The target is an OmpA family protein from Xylanimonas allomyrinae.

Target sequence: MPSRSFPSASLASYTVSGSGDVEELRGDDVTSYATSGDVLFGSNEDTLRPEAATALQAILDQAAAGPSTRFRVEGHTDDVDTPEYNLDLSQRRAQAVADWLAGQGVDPSRITVTGYGLTHPRADNTTAEGRALNRRVVITVTE

Starting minibinder: SLTIARREAFLVTIDGIELEVDLFRYKDGTSHINVRDLNTGKYKFLPGLKIKNEEDLLAAAVEAFDKIEAQQ

Modelled complex:
Amino acid sequence: MPSRSFPSASLASYTVSGSGDVEELRGDDVTSYATSGDVLFGSNEDTLRPEAATALQAILDQAAAGPSTRFRVEGHTDDVDTPEYNLDLSQRRAQAVADWLAGQGVDPSRITVTGYGLTHPRADNTTAEGRALNRRVVITVTE
Amino acid sequence: SLTIARREAFLVTIDGIELEVDLFRYKDGTSHINVRDLNTGKYKFLPGLKIKNEEDLLAAAVEAFDKIEAQQ
């Protein structure tokens, strides 16, 4: 790596859309959407609930996708099951979201899918509130 | 037990790289950050912090960024 230049840093606020089920952090060329896993799926399920379409459609509409737009879909769980089980579940959940996006016209070659299982907690798994925050699908949209 | 007092999210740009920074403040006065590179998905969790102001937050984000860059 070349020597590091001095960092420049900026802060942005986040927004919460709808009932608070989707969190958006918008930058210049990239926007991150964190969507509650409980809104998208039933317990231990990888089939999207009917209610999931509202949250996902809002994301797709806000993304205003063009021909160069790419989607990274990342699945996450809490720590209530084995690491192996959670890795598989998170991957299947992220794939279900990606399949939904493709069904709405997003070119599948512009969608990447990753399941992280329990390995990328955003909050403390020892509390119910933290576990709920960890059960999520993150959709990152880049231009 | 760690009870969340406040949660904030920030976009922090370091060397042209956009990072999502989740800041969790606990009632016991400690904090953690969760930092994710928005383009690569690389990730770092830094617990046990004392974040009093923007300067502390940016310093913690830089520390996490350095550790993300070390993930080759």
């Amino acid at each position: 790596m070349p020597s590091r230049s001095f960092p420049s840093a900026s802060l942005a606020s986040y927004t919460v859309s709808g009932s608070g089920d989707v969190e958006e952090l918008r930058g210049d060329d990239v926007t991150s959407y964190a969507t509650s896993g409980d809104v998208l799926f039933g317990s231990n399920e990888d089939t999207l609930r009917p209610e999931a379409a509202t949250a996902l459609q809002a994301i797709l509409d806000q993304a205003a996708a063009g021909p160069s737009t790419r989607f990274r879909v990342e699945g996450h769980t809490d720590d209530v099951d084995t690491p192996e089980y959670n890795l598989d579940l998170s991957q299947r959940r992220a794939q279900a979201v990606a399949d939904w996006l493709a069904g709405q016209g997003v070119d599948p070659s512009r969608i990447t899918v990753t399941g992280y299982g329990l390995t990328h907690p955003r909050a403390d798994n020892t509390t119910a509130e933290g576990r709920a925050l960890n059960r999520r699908v993150v959709i990152t949209v880049t231009e | 037990s760690l009870t969340i007092a406040r949660r904030e999210a920030f976009l922090v740009t370091i060397d042209g790289i956009e990072l999502e920074v989740d800041l969790f403040r606990y009632k016991d006065g400690t904090s953690h950050i969760n930092v994710r590179d928005l383009n690569t998905g690389k990730y770092k969790f830094l617990p046990g912090l004392k974040i009093k102001n923007e300067e502390d937050l940016l310093a913690a984000a830089v520390e996490a960024f350095d550790k993300i860059e070390a993930q080759q």

Every structure and every binding outcome here is a computational prediction, and none has been measured.

Our first mutant is F24K/N34R/L58F/D66N. Binder F24 lies against target R122, A123 and L133, and binder N34 also leans on that arginine. On the binder's helix, L58 grazes target A9 and L11, while D66 forms a salt bridge with target R4. This variant is predicted to lose a great deal of affinity. It finds no reliable pose, so we keep the start as our working design. Two new positive charges near target R122 could be responsible, but we cannot separate the four swaps.

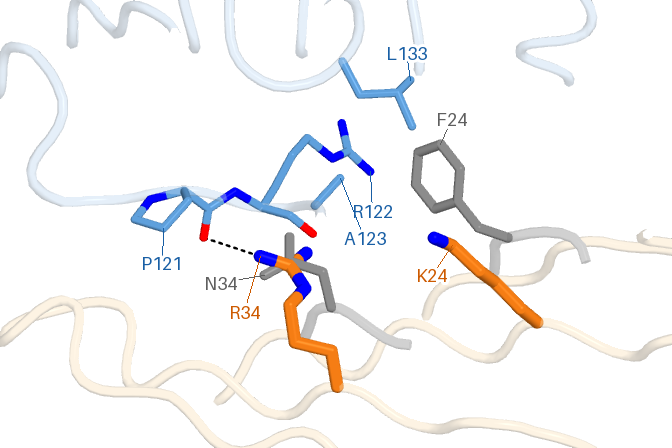
N34R and F24K beside target P121, R122, A123 and L133, with old side chains in gray, new ones in orange and target residues in blue. In every panel, a dashed line is a polar contact in that particular model; the discussion ignores those that don't recur across predictions.

Next, D15V replaces a binder loop aspartate that pairs with target R4. Put simply, we expect D15V to make this binder stick less tightly. The complex becomes uncertain, plausibly because valine offers the arginine neither a charge nor a side-chain hydrogen bond.

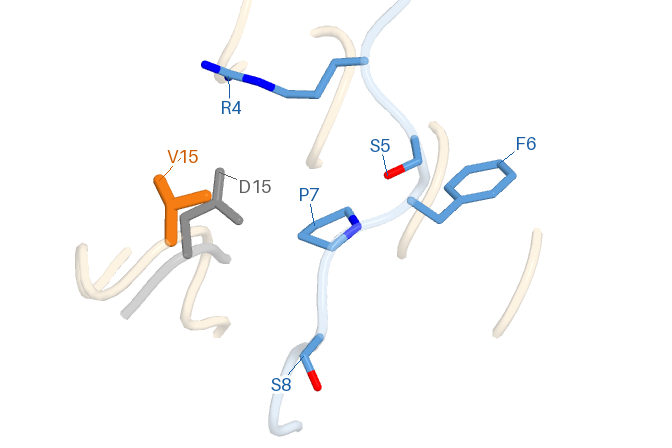
D15V beside the target stretch from R4 to S8.

D22N, in the binder's second strand, neutralizes an aspartate that pairs with target R122. For this variant, predicted binding improves, and it becomes the working design. The asparagine has no lasting contact of its own. Elsewhere, binder H32 settles against target A123, and binder L11 moves its backbone hydrogen bond from target A12 to S10. These contacts don't really explain the gain, but notice that a salt bridge can be dispensable.

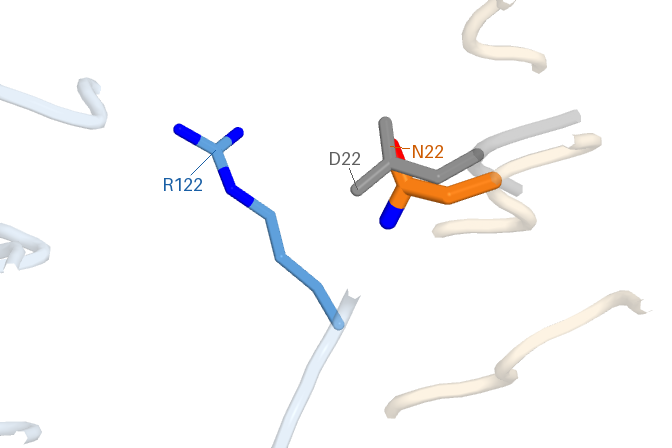
D22N and target R122.

Now take R7F/A9P/I14N/E54P. Binder R7 pairs with target E23 and rests on target L133, close to the like charge of target R122. The binder's A9 and I14 only brush the target, and its E54 has no steady partner. I flag this mutant as far looser than the working design in prediction. No convincing pose emerges. Prolines can disrupt both a strand and a helix, and a salt bridge is removed too, so there are several suspects.

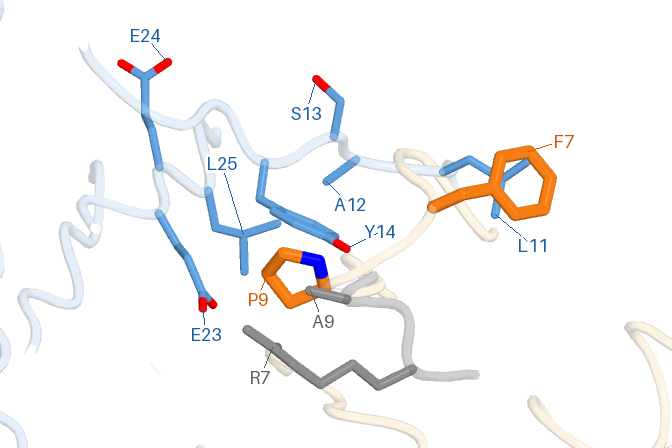
R7F and A9P laid onto the earlier pose, near target L11 to Y14 and E23 to L25.

T13V trades a hydroxyl for a methyl in the binder's first strand, where the threonine lightly touches target P7 and S8. The variant is predicted to lose affinity. The valine packs against target A12 and takes over the backbone bond to target S10, while binder L11 returns to target A12. Binder E20 also loses a hydrogen bond to target S32. Perhaps this strand pairing suits the rest of the interface less well.

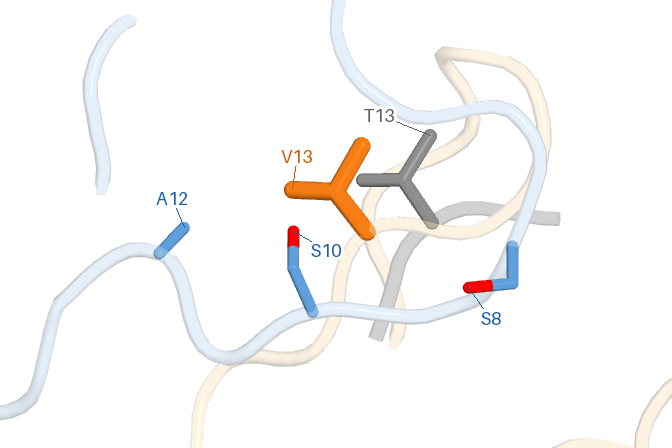
T13V with target S8, S10 and A12.

R7L/F10V/H32M/R36T changes four contacting residues. Binder R7 pairs with target E23, binder F10 covers target L11, and binder H32 bonds to the backbone of target R122. Binder R36 bridges to target E74 and hydrogen-bonds to target S32 and T140. Put simply, the modelled binder sticks much less tightly. It cannot be placed with confidence. Removing two salt bridges while shrinking a hydrophobic contact is probably too much, though each swap's share is unknown.

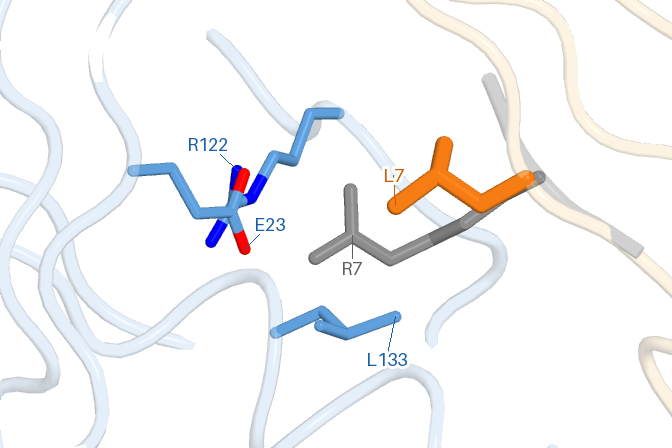
R7L laid onto the earlier pose, with target E23, R122 and L133.

What about R7H alone, at the binder arginine that reaches target E23 and L133? For this variant, computed binding deteriorates sharply. Again we have no dependable pose. Histidine is shorter and mostly neutral, so it probably replaces neither the arginine's charge nor the packing of its long stem.

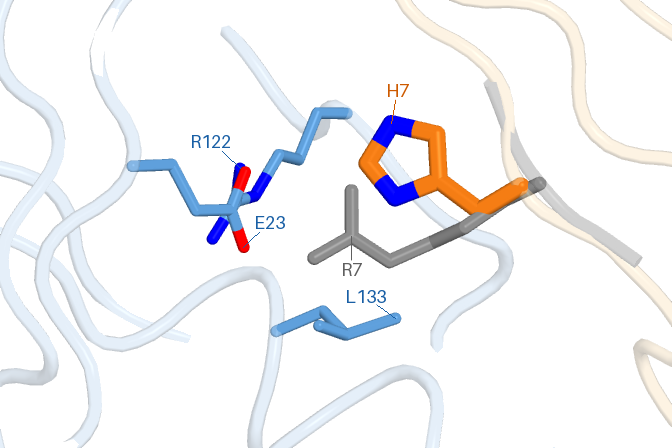
R7H laid onto the earlier pose, with target E23, R122 and L133.

Next door, E8L replaces a binder glutamate that just grazes target Y14. I flag E8L as probably looser, going by the prediction. The leucine finds no steady partner, and hydrogen bonds to target S10, S32 and R122 disappear elsewhere. That suggests an indirect effect on how the binder sits.

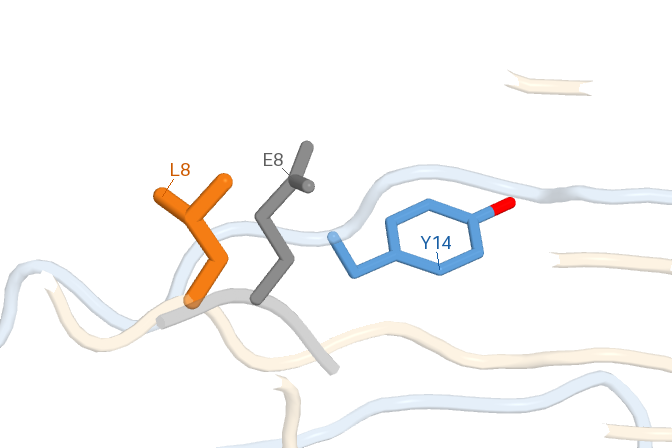
E8L and target Y14.

Now consider I4M/T13V/E18N/N39K. Binder I4 rests on target E129, and binder T13 skims target P7 and S8. Binder E18 bonds to the backbone of target D28, which brings two negative charges close, and the backbone of binder N39 bonds to target R72. This variant is predicted to gain affinity, and all four swaps enter the working design.

The pose shifts. Binder K39 keeps the backbone bond, adds a salt bridge to target D29 and lies against target V30 and T142. Binder N18 also meets target V30, while the new methionine and valine touch little. Removing a negative charge and adding a positive one plausibly suits this acidic target loop, although neither swap is tested alone. Notice that T13V, unfavorable by itself, comes along.

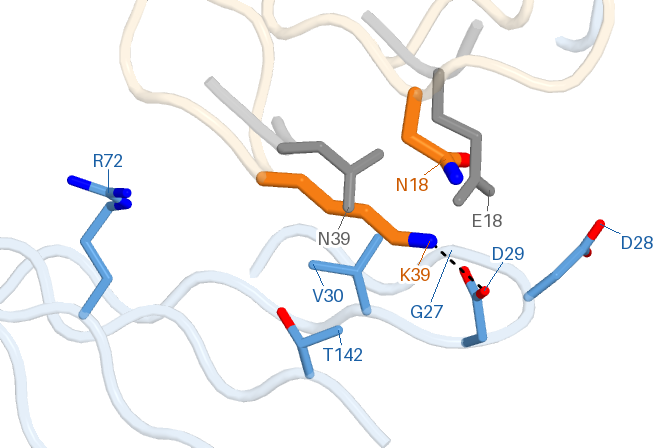
E18N and N39K with target D28, D29, V30, R72 and T142.

E20R reverses the charge of a binder residue that sits against target L25. Put simply, E20R is expected to make the binder stick far less tightly. The arginine keeps that packing and even gains a salt bridge to target E23 and a hydrogen bond to target S32. However, it brings positive charge near target R122, and the binder's R7, N34 and R36 each lose a contact. Repulsion and competition for partners may outweigh the new bonds.

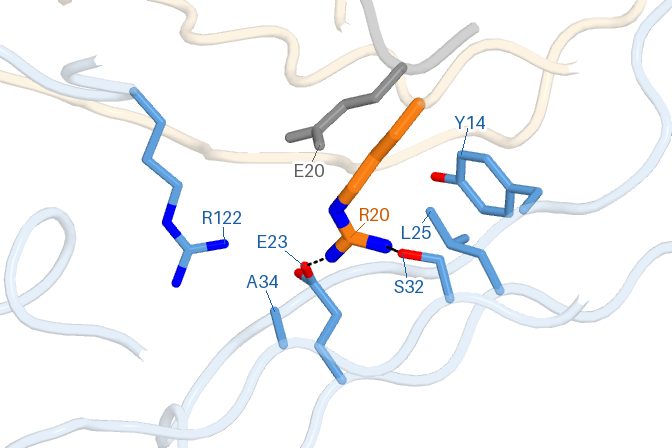
E20R among target E23, L25, S32 and R122.

We return to binder R7, now paired with target E23 and lying along target R122, for the single swap R7F. Here, predicted binding deteriorates. The ring packs against target R122 and L133, and the binder's E20 and N22 pick up polar contacts with that arginine, but the bridge to target E23 is gone. Hydrophobic packing may explain a milder setback than with histidine, though the working design has changed in between.

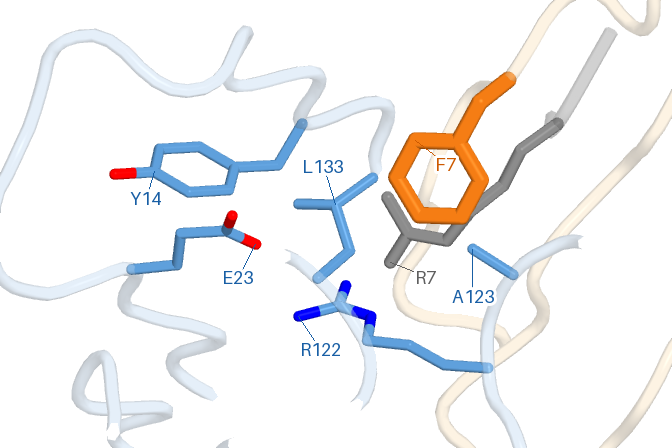
R7F with target E23, R122, A123 and L133.

I14Y puts an aromatic ring where the binder's isoleucine meets target P7. The variant is predicted to lose affinity. The tyrosine lies against target A9 instead, and binder L11 gains contact with target R26. A compact side chain may simply fit better beside this target loop.

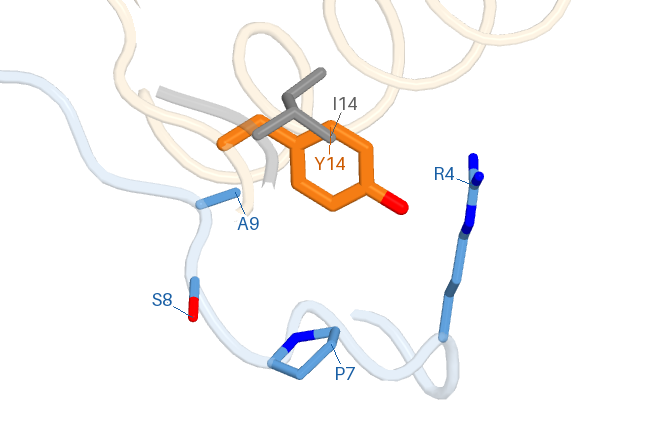
I14Y with target R4, P7, S8 and A9.

Then comes A5M/L11Y/D15E/L38Q. Binder A5 has no steady partner, binder L11 makes only glancing contacts, and binder D15 pairs with target R4. Binder L38 nestles among target L25, V30 and S32. I flag this mutant as much looser in the model. The pose shifts, with the tyrosine spreading over target L25, R26, G27 and V30, while the glutamate preserves the salt bridge. The glutamine bonds through its backbone to target R72 but gives up the leucine's packing, and binder R36 ends up near the like charge of target R136. Those costs may outweigh the tyrosine's contacts, but no one swap can be blamed.

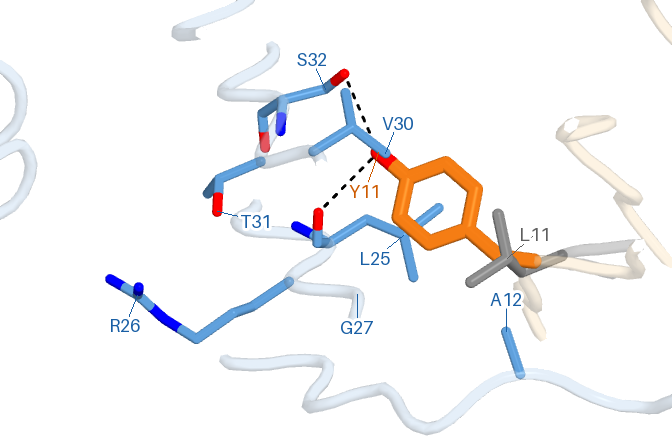
L11Y with target A12, L25, R26, G27, V30 and S32.

N22M replaces the binder asparagine that by now rests against target R122. For this variant, computed binding deteriorates greatly. The methionine scarcely touches the arginine, binder R7 loses its packing there, and binder N34 loses its bond to target P121. Taken with the earlier aspartate, this suggests a preference for a short, polar, uncharged side chain.

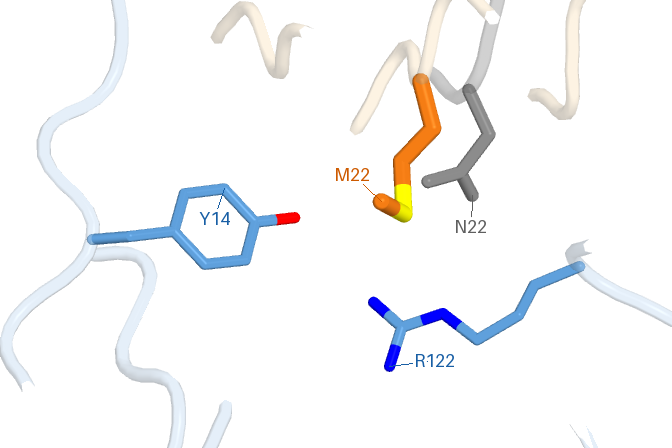
N22M with target Y14 and R122.

L38F enlarges the binder leucine that sits on target L25, V30 and S32. This variant is expected to lose substantial affinity. The ring still packs, now on target V30, S32 and T140, but binder R36 loses its bond to target S32 and binder K39 its bridge to target D29. The extra bulk probably displaces these neighbors.

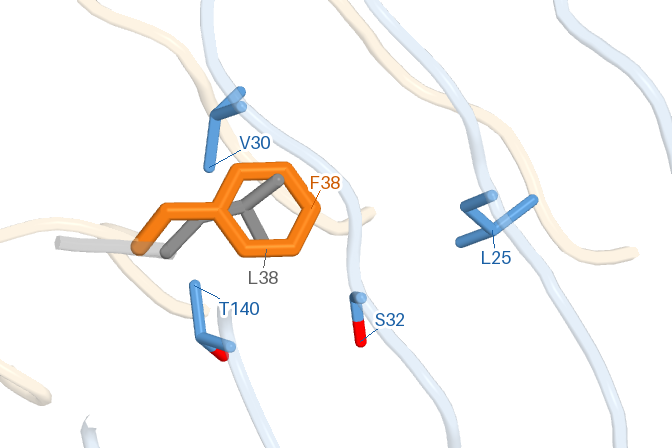
L38F with target L25, V30, S32 and T140.

L2Y sits near the binder's amino terminus, where the leucine has no regular contact with the target. Put simply, the modelled binder sticks about as before. The tyrosine finds no partner either, which likely explains the indifference, and we keep leucine.

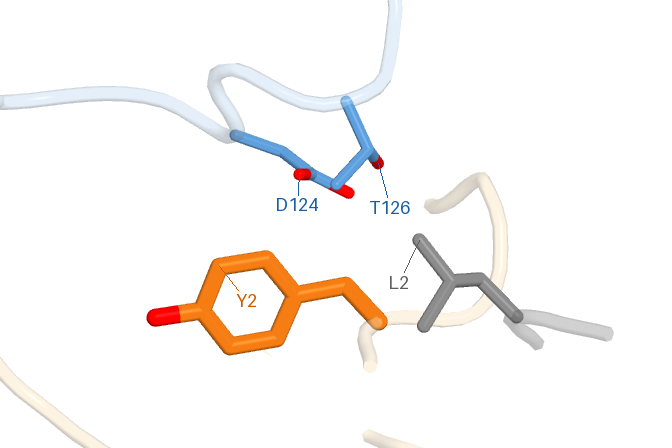
L2Y near target D124 and T126, with the old binder laid onto the new pose.

F10Y adds a hydroxyl to the binder ring that covers target L11. For this variant, predicted binding persists essentially unchanged. Tyrosine makes the same contact, and binder F65 picks up target R4. The ring seems to do the job either way, and phenylalanine stays.

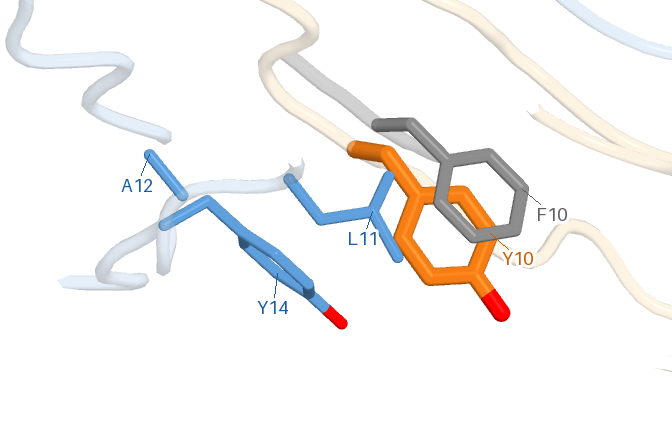
F10Y with target L11, A12 and Y14.

F24I puts a smaller, branched side chain where the binder's ring meets target R122 and A123. I flag F24I as tighter in prediction, and it joins the working design. The isoleucine holds on to target A123, and nearby binder Y26 now packs against and hydrogen-bonds to target D124, although binder I14 and K39 each give up a packing contact. Isoleucine suits a strand, and its smaller size may let that tyrosine approach.

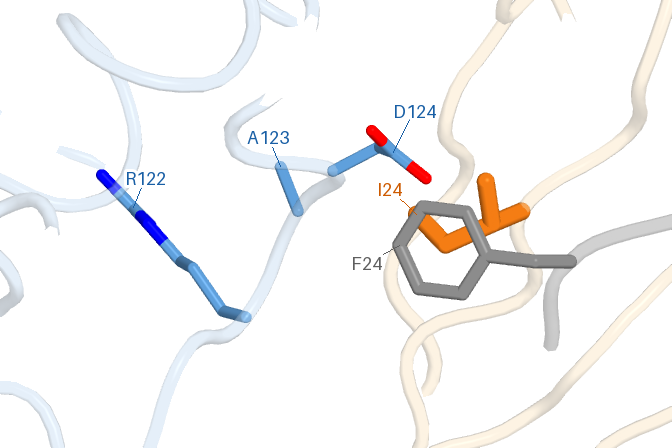
F24I with target R122, A123 and D124.

L38E introduces a charge where the binder's leucine covers target V30 and S32. The variant is predicted to lose much of its affinity. No trustworthy pose remains, and we keep leucine. A carboxylate is probably costly to bury against valine, especially beside the target's acidic D28 and D29.

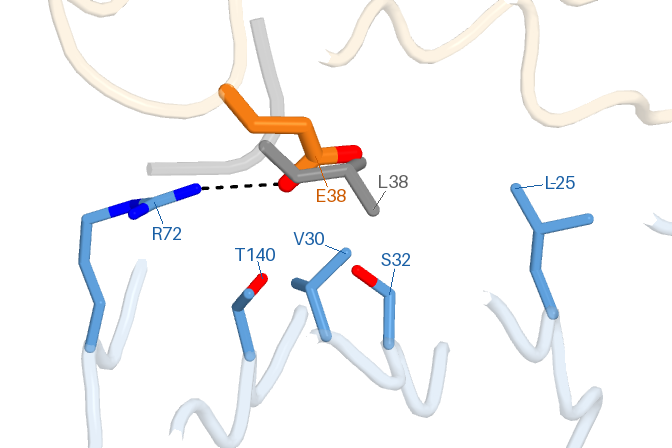
L38E with target L25, V30, S32, R72 and T140.

So the best design overall carries I4M/T13V/E18N/D22N/F24I/N39K. It is predicted to bind far better than the start, with a confidently modelled interface.

Final sequence: SLTMARREAFLVVIDGINLEVNLIRYKDGTSHINVRDLKTGKYKFLPGLKIKNEEDLLAAAVEAFDKIEAQQ

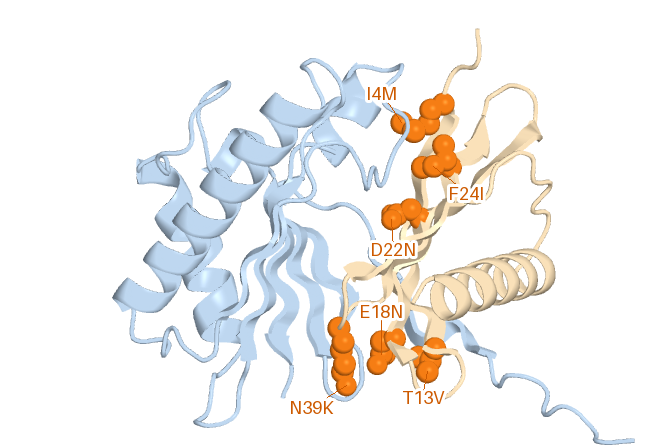
The whole final complex, with the target in pale blue, the binder in pale orange and side chains that differ from the start as orange spheres.

What does this target want from a binder? The predictions favor a first strand that pairs, backbone to backbone, with the target between S8 and T15. Along that binder edge they favor an aromatic ring at position 10, isoleucine over tyrosine at 14, aspartate over valine at 15, and glutamate over leucine at 8.

Around target D29, V30 and S32, they favor leucine at binder position 38, flanked by binder R36 reaching target E74 and binder K39 reaching target D29. That lysine and the binder's neutral N18 are supported only as part of a group of swaps.

By the target loop from H120 to D124, they favor asparagine at binder position 22 and a compact hydrophobic residue at 24, with the binder's Y26, N34 and Y43 supplying hydrogen bonds. Binder position 7 does best as arginine, bridging to target E23.

The predictions argue against positive charge at binder position 20, methionine at 22, and extra bulk or negative charge at 38. They also caution against judging a swap by its own new contacts, since these can come at the expense of its neighbors.